The binder covered a surface of a bacterial DUF4265 domain-containing protein where β-strands, their flanking loops and part of a helix present a mix of aromatic, polar and charged side chains. All structures and binding effects described here came from computation rather than experiment.

Target sequence: MQPPKGFRLMGQTVKVYFRLVQDEDGYPPVAVESVWAQPTTRASEFVLDNLPFFAREATLGDTVLVREEDGHLWFEQVVHRSRNSLVRVVFFDRACVERVNNQLVALGCSTEYIKAHNLLAASIPENVNLRDVQDYLQAEASEGAIDYEEPILRQ

Starting design, a 69-residue minibinder: MIPYWTDFNEENLTEEEKKEAEAIFDEAYFERLEAKKQGKADSYGEYLYQNREGLKKKFSPEVLKKLLQ

Backbone model:
Amino acid sequence: MQPPKGFRLMGQTVKVYFRLVQDEDGYPPVAVESVWAQPTTRASEFVLDNLPFFAREATLGDTVLVREEDGHLWFEQVVHRSRNSLVRVVFFDRACVERVNNQLVALGCSTEYIKAHNLLAASIPENVNLRDVQDYLQAEASEGAIDYEEPILRQ
Amino acid sequence: MIPYWTDFNEENLTEEEKKEAEAIFDEAYFERLEAKKQGKADSYGEYLYQNREGLKKKFSPEVLKKLLQ
């Protein structure tokens, strides 16, 4: 007798889904976001493996607990925090996107960018000095081309 | 890496075209996992940037034109 399809999720790369709370202005512009994640030895715990653009609860390298509902694995809570910080840059002038990305990468960050929202997410690993990233982003923000937020600080 | 990212925009795709794009980016994620085992990739974002020209070739011309608007 064989188990039903979809019964086993252990040992598989998955997408973890986040429910997003949209404000009165409709931001974030989506109600759901997914992030790739790798399995652990525990069936309902996964390690996030790319960057959230809108979710504020977890980031790259965090081990998260999920619950299956309607064929999706939904984020429940962080069970182990990585040492990665997360910042997000909104661009008011697309001409500066490449400069800002290249400098963040040169500082040692991993980045992902969504053109439709003029939004860059950056992970700041433990071995990169958070102050150096903050000083750079503040300098760019003072020029008026960007704004940024720091949803998760782990240093 | 960022010159390529500024080229991809999903907002003009139909739901069927979004599924096609999603499948291509999903495949790229698994290709990046394999490249990481070989010591050739750090992150998903870096992989997408490094392989952006190859990714363009996977789309139909109509879908690619929309993505680059």

Initially, the binder's N-terminal loop lay against target E98 and Y113. On its first helix, Y29 and F30 covered target T13 and W36, E22 and D26 paired with target K15, and R32 paired with target D49. Each variant carried two swaps in the binder and was compared with the current lead, at first the starting design.

W5Y with D26W was expected to reduce affinity sharply. Binder W5 had only grazed target Y113, whereas D26 had paired with target K15 and rested against target W36. Tryptophan cannot form that salt bridge, a plausible cost, but the variant could not be placed reliably on the target.

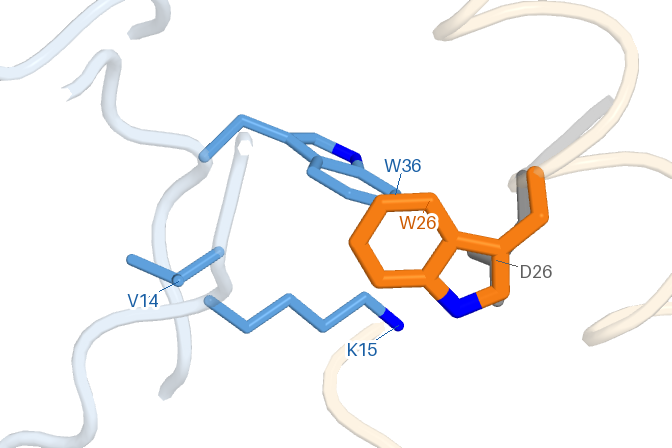
D26W beside target V14, K15 and W36, with the old side chain in gray, the new one in orange and target residues in blue. These views use one predicted model apiece and draw its polar contacts as dashes; only those that persist from model to model count as bonds in the text.

A large drop in affinity was also predicted for W5N with Q69Y. Both positions lay in binder loops, lightly touching target Y113 and K115, respectively. Such faint contacts did not explain why the binding mode became uncertain.

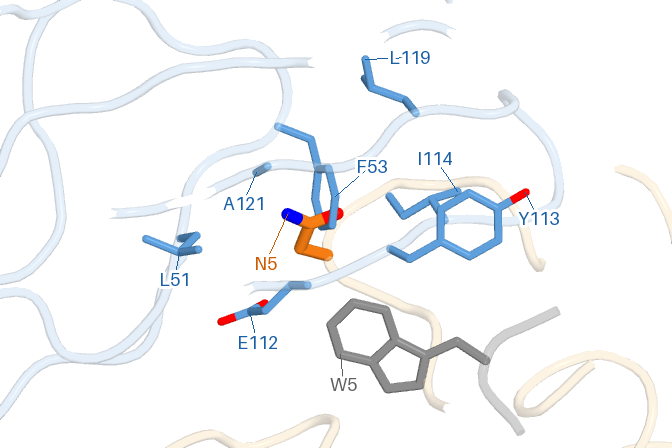
W5N near target F53, Y113 and I114.

T6V with R32E was expected to weaken binding greatly. Binder T6 had leaned on target Y113, and valine removed its hydroxyl. Glutamate at position 32 replaced the partner of target D49 with a like charge, possibly causing repulsion, although no dependable complex emerged to show this.

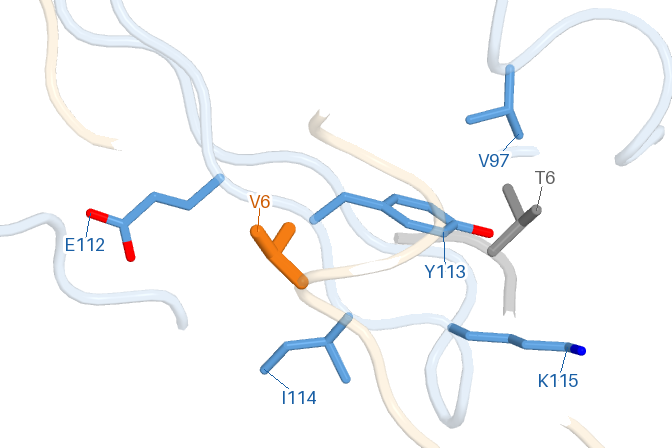
T6V near target Y113, I114 and K115.

Combining W5Y with G45R cut predicted affinity steeply. Binder G45, in the second helix, had skimmed target T111 and E112. Arginine may have been too bulky for that close approach despite the nearby acid, but its placement was unresolved.

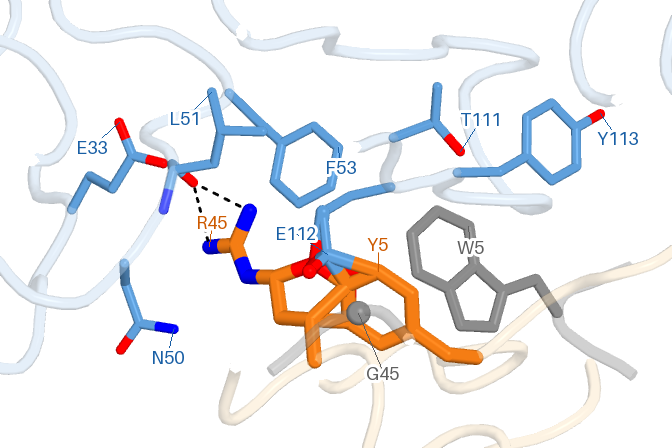
G45R and W5Y with target F53, T111, E112 and Y113.

I2K with T6G was expected to enhance affinity. The binder shifted, and position 2 traded its contact with target E98 for a light touch on target S34. G6 only brushed target Y113 and K115, while binder N9 came to rest against K115. Glycine's flexibility may have let the loop settle differently, though neither swap was tested alone. This variant became the current lead.

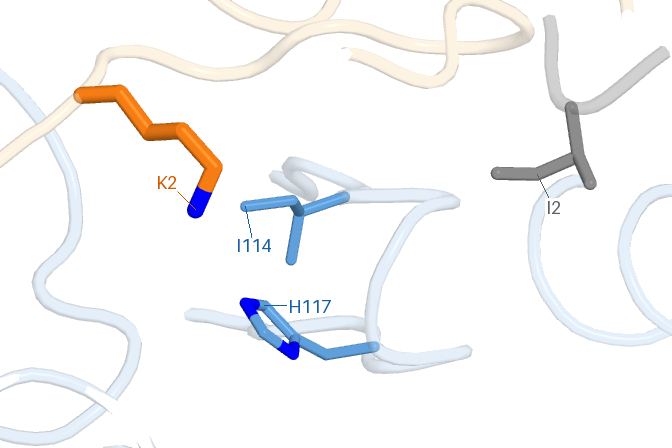
I2K with target I114 and H117.

Y4F with G45R was expected to reduce affinity substantially. Binder Y4 had lain against target Y113, and phenylalanine kept the ring but lacked the hydroxyl. Arginine again added bulk near target T111 and E112. Either could have accounted for the poorly defined complex.

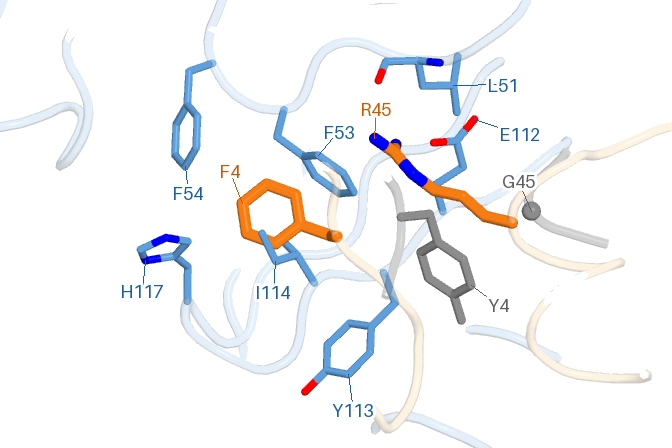
Y4F and G45R near target F53, E112 and Y113.

Predicted affinity fell heavily with R32E and L68F, and no trustworthy pose was found. Binder L68, in the third helix, had made only a glancing contact with target K115. Putting an acid where R32 had paired with target D49 seemed the likelier liability.

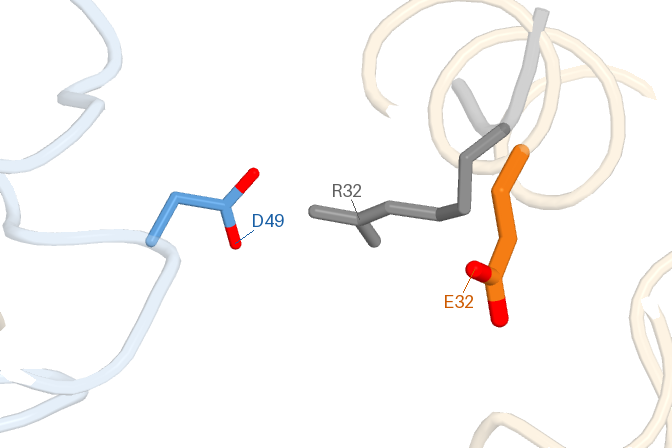
R32E beside target D49.

F8I with K36I was expected to reduce affinity, though less drastically. The binder moved, and loop position 8 lost its faint contact with target K115. Binder position 36, in the first helix, engaged the target consistently neither before nor after, so the contacts offered little explanation.

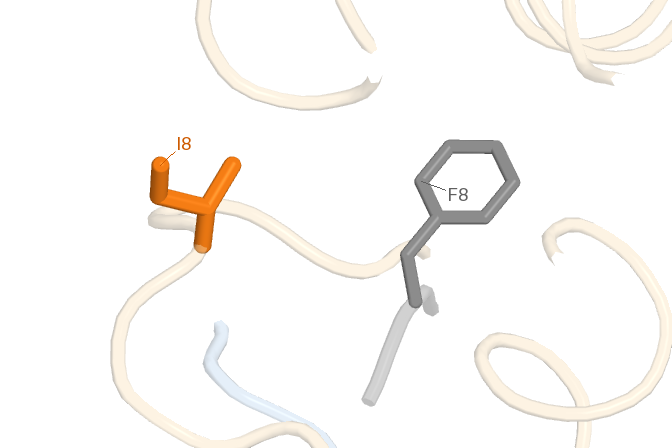
F8I, with no target residue close enough to be drawn.

For Y4Q with L33Y, the expected loss of affinity was large. Glutamine removed the ring that had met target Y113, while tyrosine enlarged a first-helix residue at the edge of target T13, Q38 and D49. Lost packing or crowding could have left the binder without a clear position.

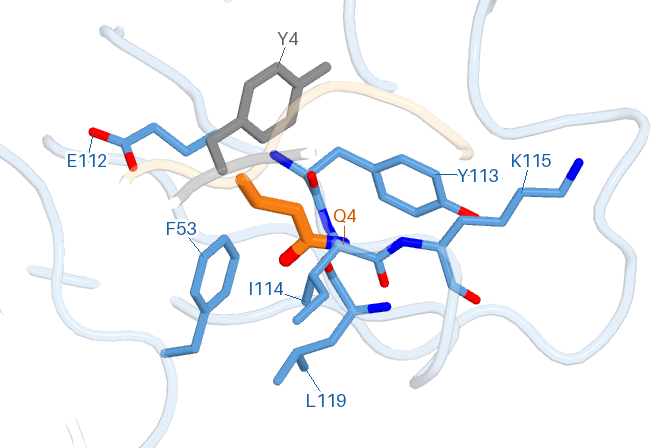
Y4Q near target F53, Y113 and K115.

D26G with R32V was predicted to bind far more weakly, with no settled geometry. The swaps removed the side chains that had formed salt bridges to target K15 and D49, along with D26's contact with target W36. Glycine may also have destabilized the first helix.

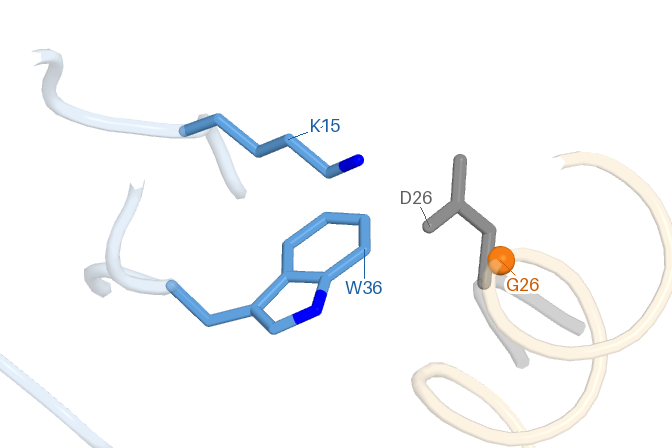
D26G beside target K15 and W36.

R32L with Q69L was expected to reduce affinity markedly. In a shifted pose, L32 no longer held target D49, and the binder's terminal residue lost its backbone hydrogen bond to target K115. Binder K36 took over the salt bridge to D49, which apparently did not compensate.

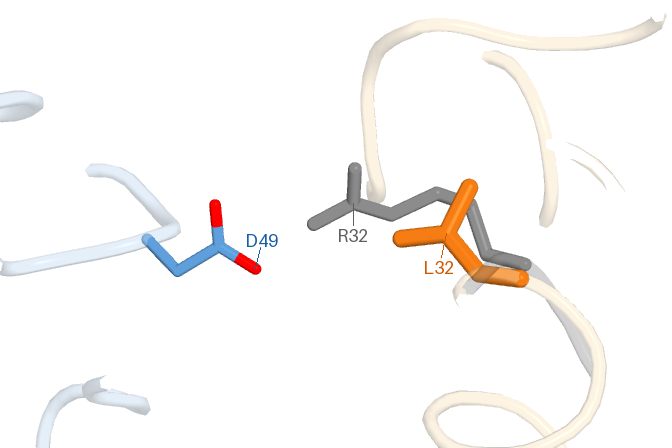
R32L beside target D49.

Y4F paired with L33F brought a severe decline in predicted affinity. The ring that had adjoined target Y113 again lost its hydroxyl, and a larger group was introduced near target T13, Q38 and D49. With the arrangement uncertain, the two effects could not be separated.

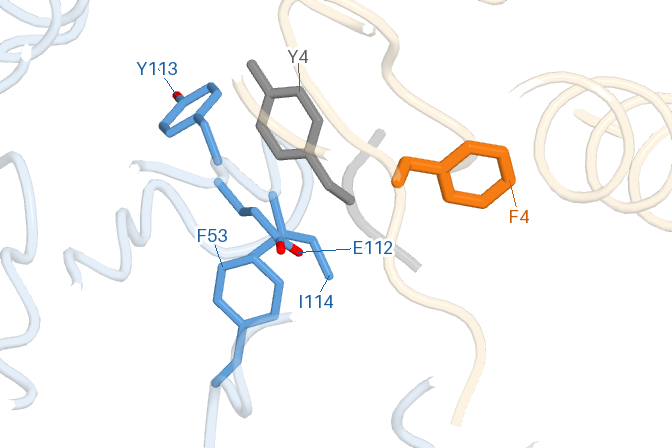
Y4F near target F53, E112, Y113 and I114.

G6Q with E11M was expected to lower affinity considerably and gave no convincing complex. These loop residues had lightly touched the target, G6 at Y113 and K115, and E11 at A116. Together with the valine and glycine variants, this suggested that position 6 benefited from being small and flexible.

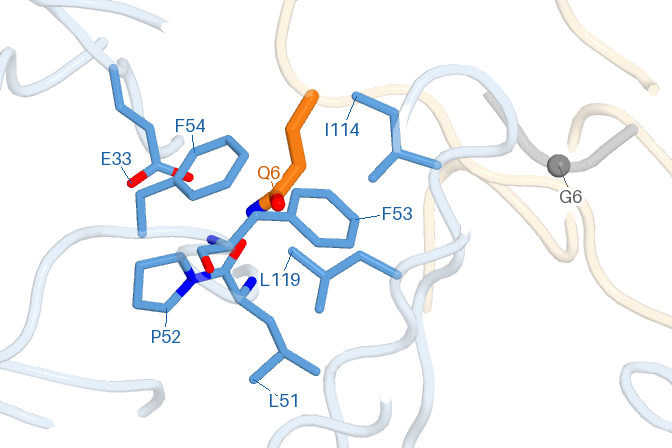
G6Q near target F53, F54 and I114.

Much weaker binding was predicted for Y4E with G45L. Glutamate replaced the aromatic contact with target Y113, and leucine added bulk where glycine had approached target T111 and E112. No pose was reliable, but the result fitted limited room at binder position 45.

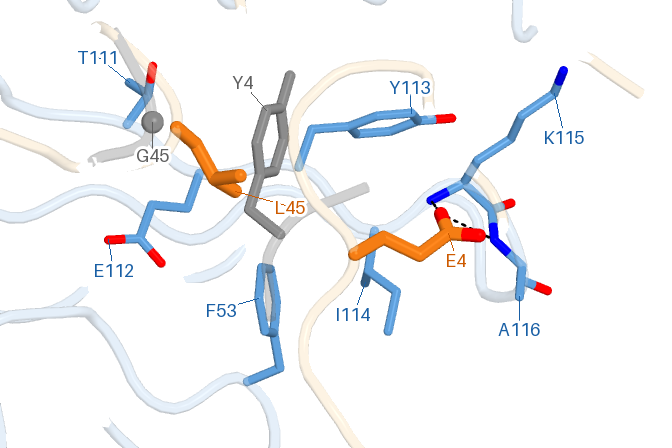
Y4E and G45L with target T111, E112 and Y113.

D7E with R32G was expected to reduce affinity greatly, leaving the binder's placement in doubt. Binder D7 had hydrogen-bonded to target K115 through a backbone contact, which a longer acid need not disrupt. Glycine removed the entire side chain facing target D49 and may have loosened the helix.

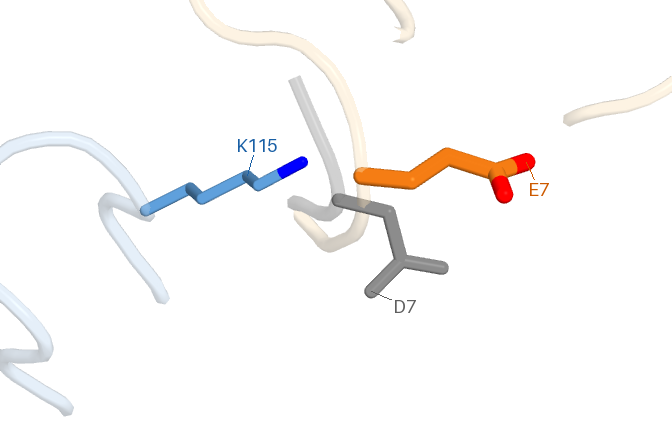
D7E beside target K115.

The conservative pair D26E and Y44F nonetheless produced a large predicted loss of affinity and an ill-defined complex. Glutamate kept the charge facing target K15 but lengthened its reach, and phenylalanine removed the hydroxyl from the second-helix ring against target N50. Precise geometry may have mattered at either site.

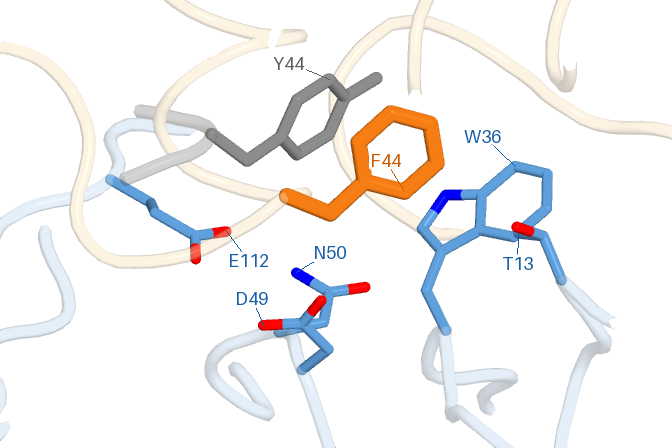
Y44F near target W36, D49 and N50.

N9D with R32Y was expected to enhance affinity greatly. Binder D9 gave up the contact with target K115, and Y32 only grazed target D49, so the salt bridge at position 32 was dispensable here. As the pose shifted, binder M1 settled against target H117 and binder Y4 formed a backbone-to-backbone hydrogen bond with target Y113, although binder K2 approached the like-charged target K15. The gain may have come from this reseating of the loop, but could not be assigned to either swap. The variant became the current lead.

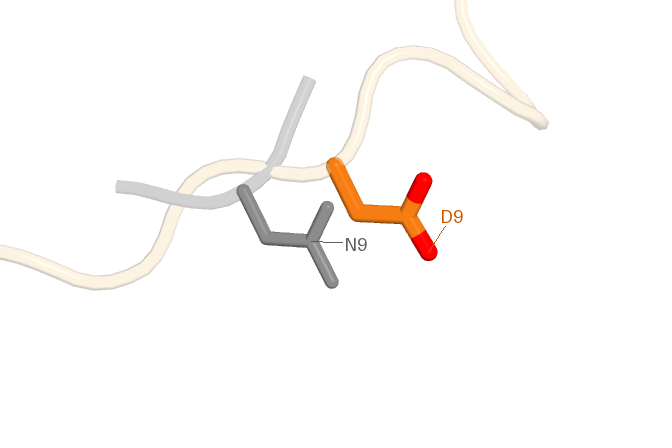
N9D, with no target residue near enough to be drawn.

That design, carrying I2K, T6G, N9D and R32Y, was the best overall, with a confidently modelled interface and much higher predicted affinity than the start.

Final design: MKPYWGDFDEENLTEEEKKEAEAIFDEAYFEYLEAKKQGKADSYGEYLYQNREGLKKKFSPEVLKKLLQ

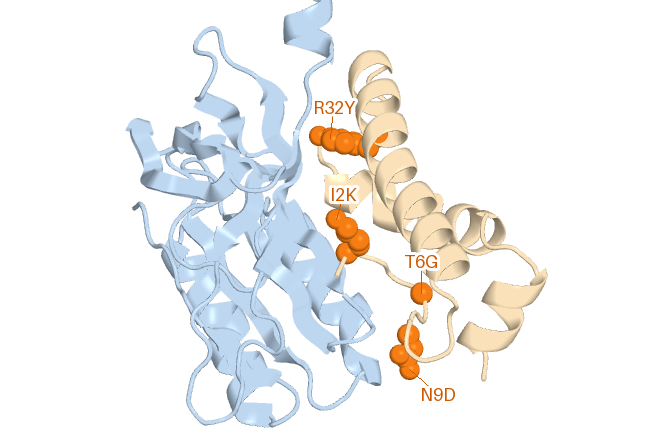
The whole final complex, with the target in pale blue, the binder in pale orange and side chains that differ from the start as orange spheres.

On this target, the predictions favored a binder anchored in two places. The first was an N-terminal loop whose Y4 bonded backbone to backbone with target Y113 and K115. Around it, nonpolar side chains covered the surface: M1 on target V30, F54, I114 and H117, P3 on target F53 and E112, and W5 on target V97, N101 and Y113. Binder K2 hydrogen-bonded to target S34, and the acidic D7 paired with target K115.

The second anchor was a helix offering acids, E22 and D26, to target K15, and aromatic rings, Y29 and F30, to target T13 and W36. Y29 also hydrogen-bonded to target Q38 and D49, while Y44 from the next helix rested on target N50.

The predictions favored glycine at binder positions 6 and 45, and tyrosine at 32 alongside aspartate at 9. They disfavored replacing Y4, W5 or D26, enlarging L33, and putting an acid, an aliphatic residue or glycine at 32. Because every swap was tested in a pair, these preferences remained inferences about individual positions.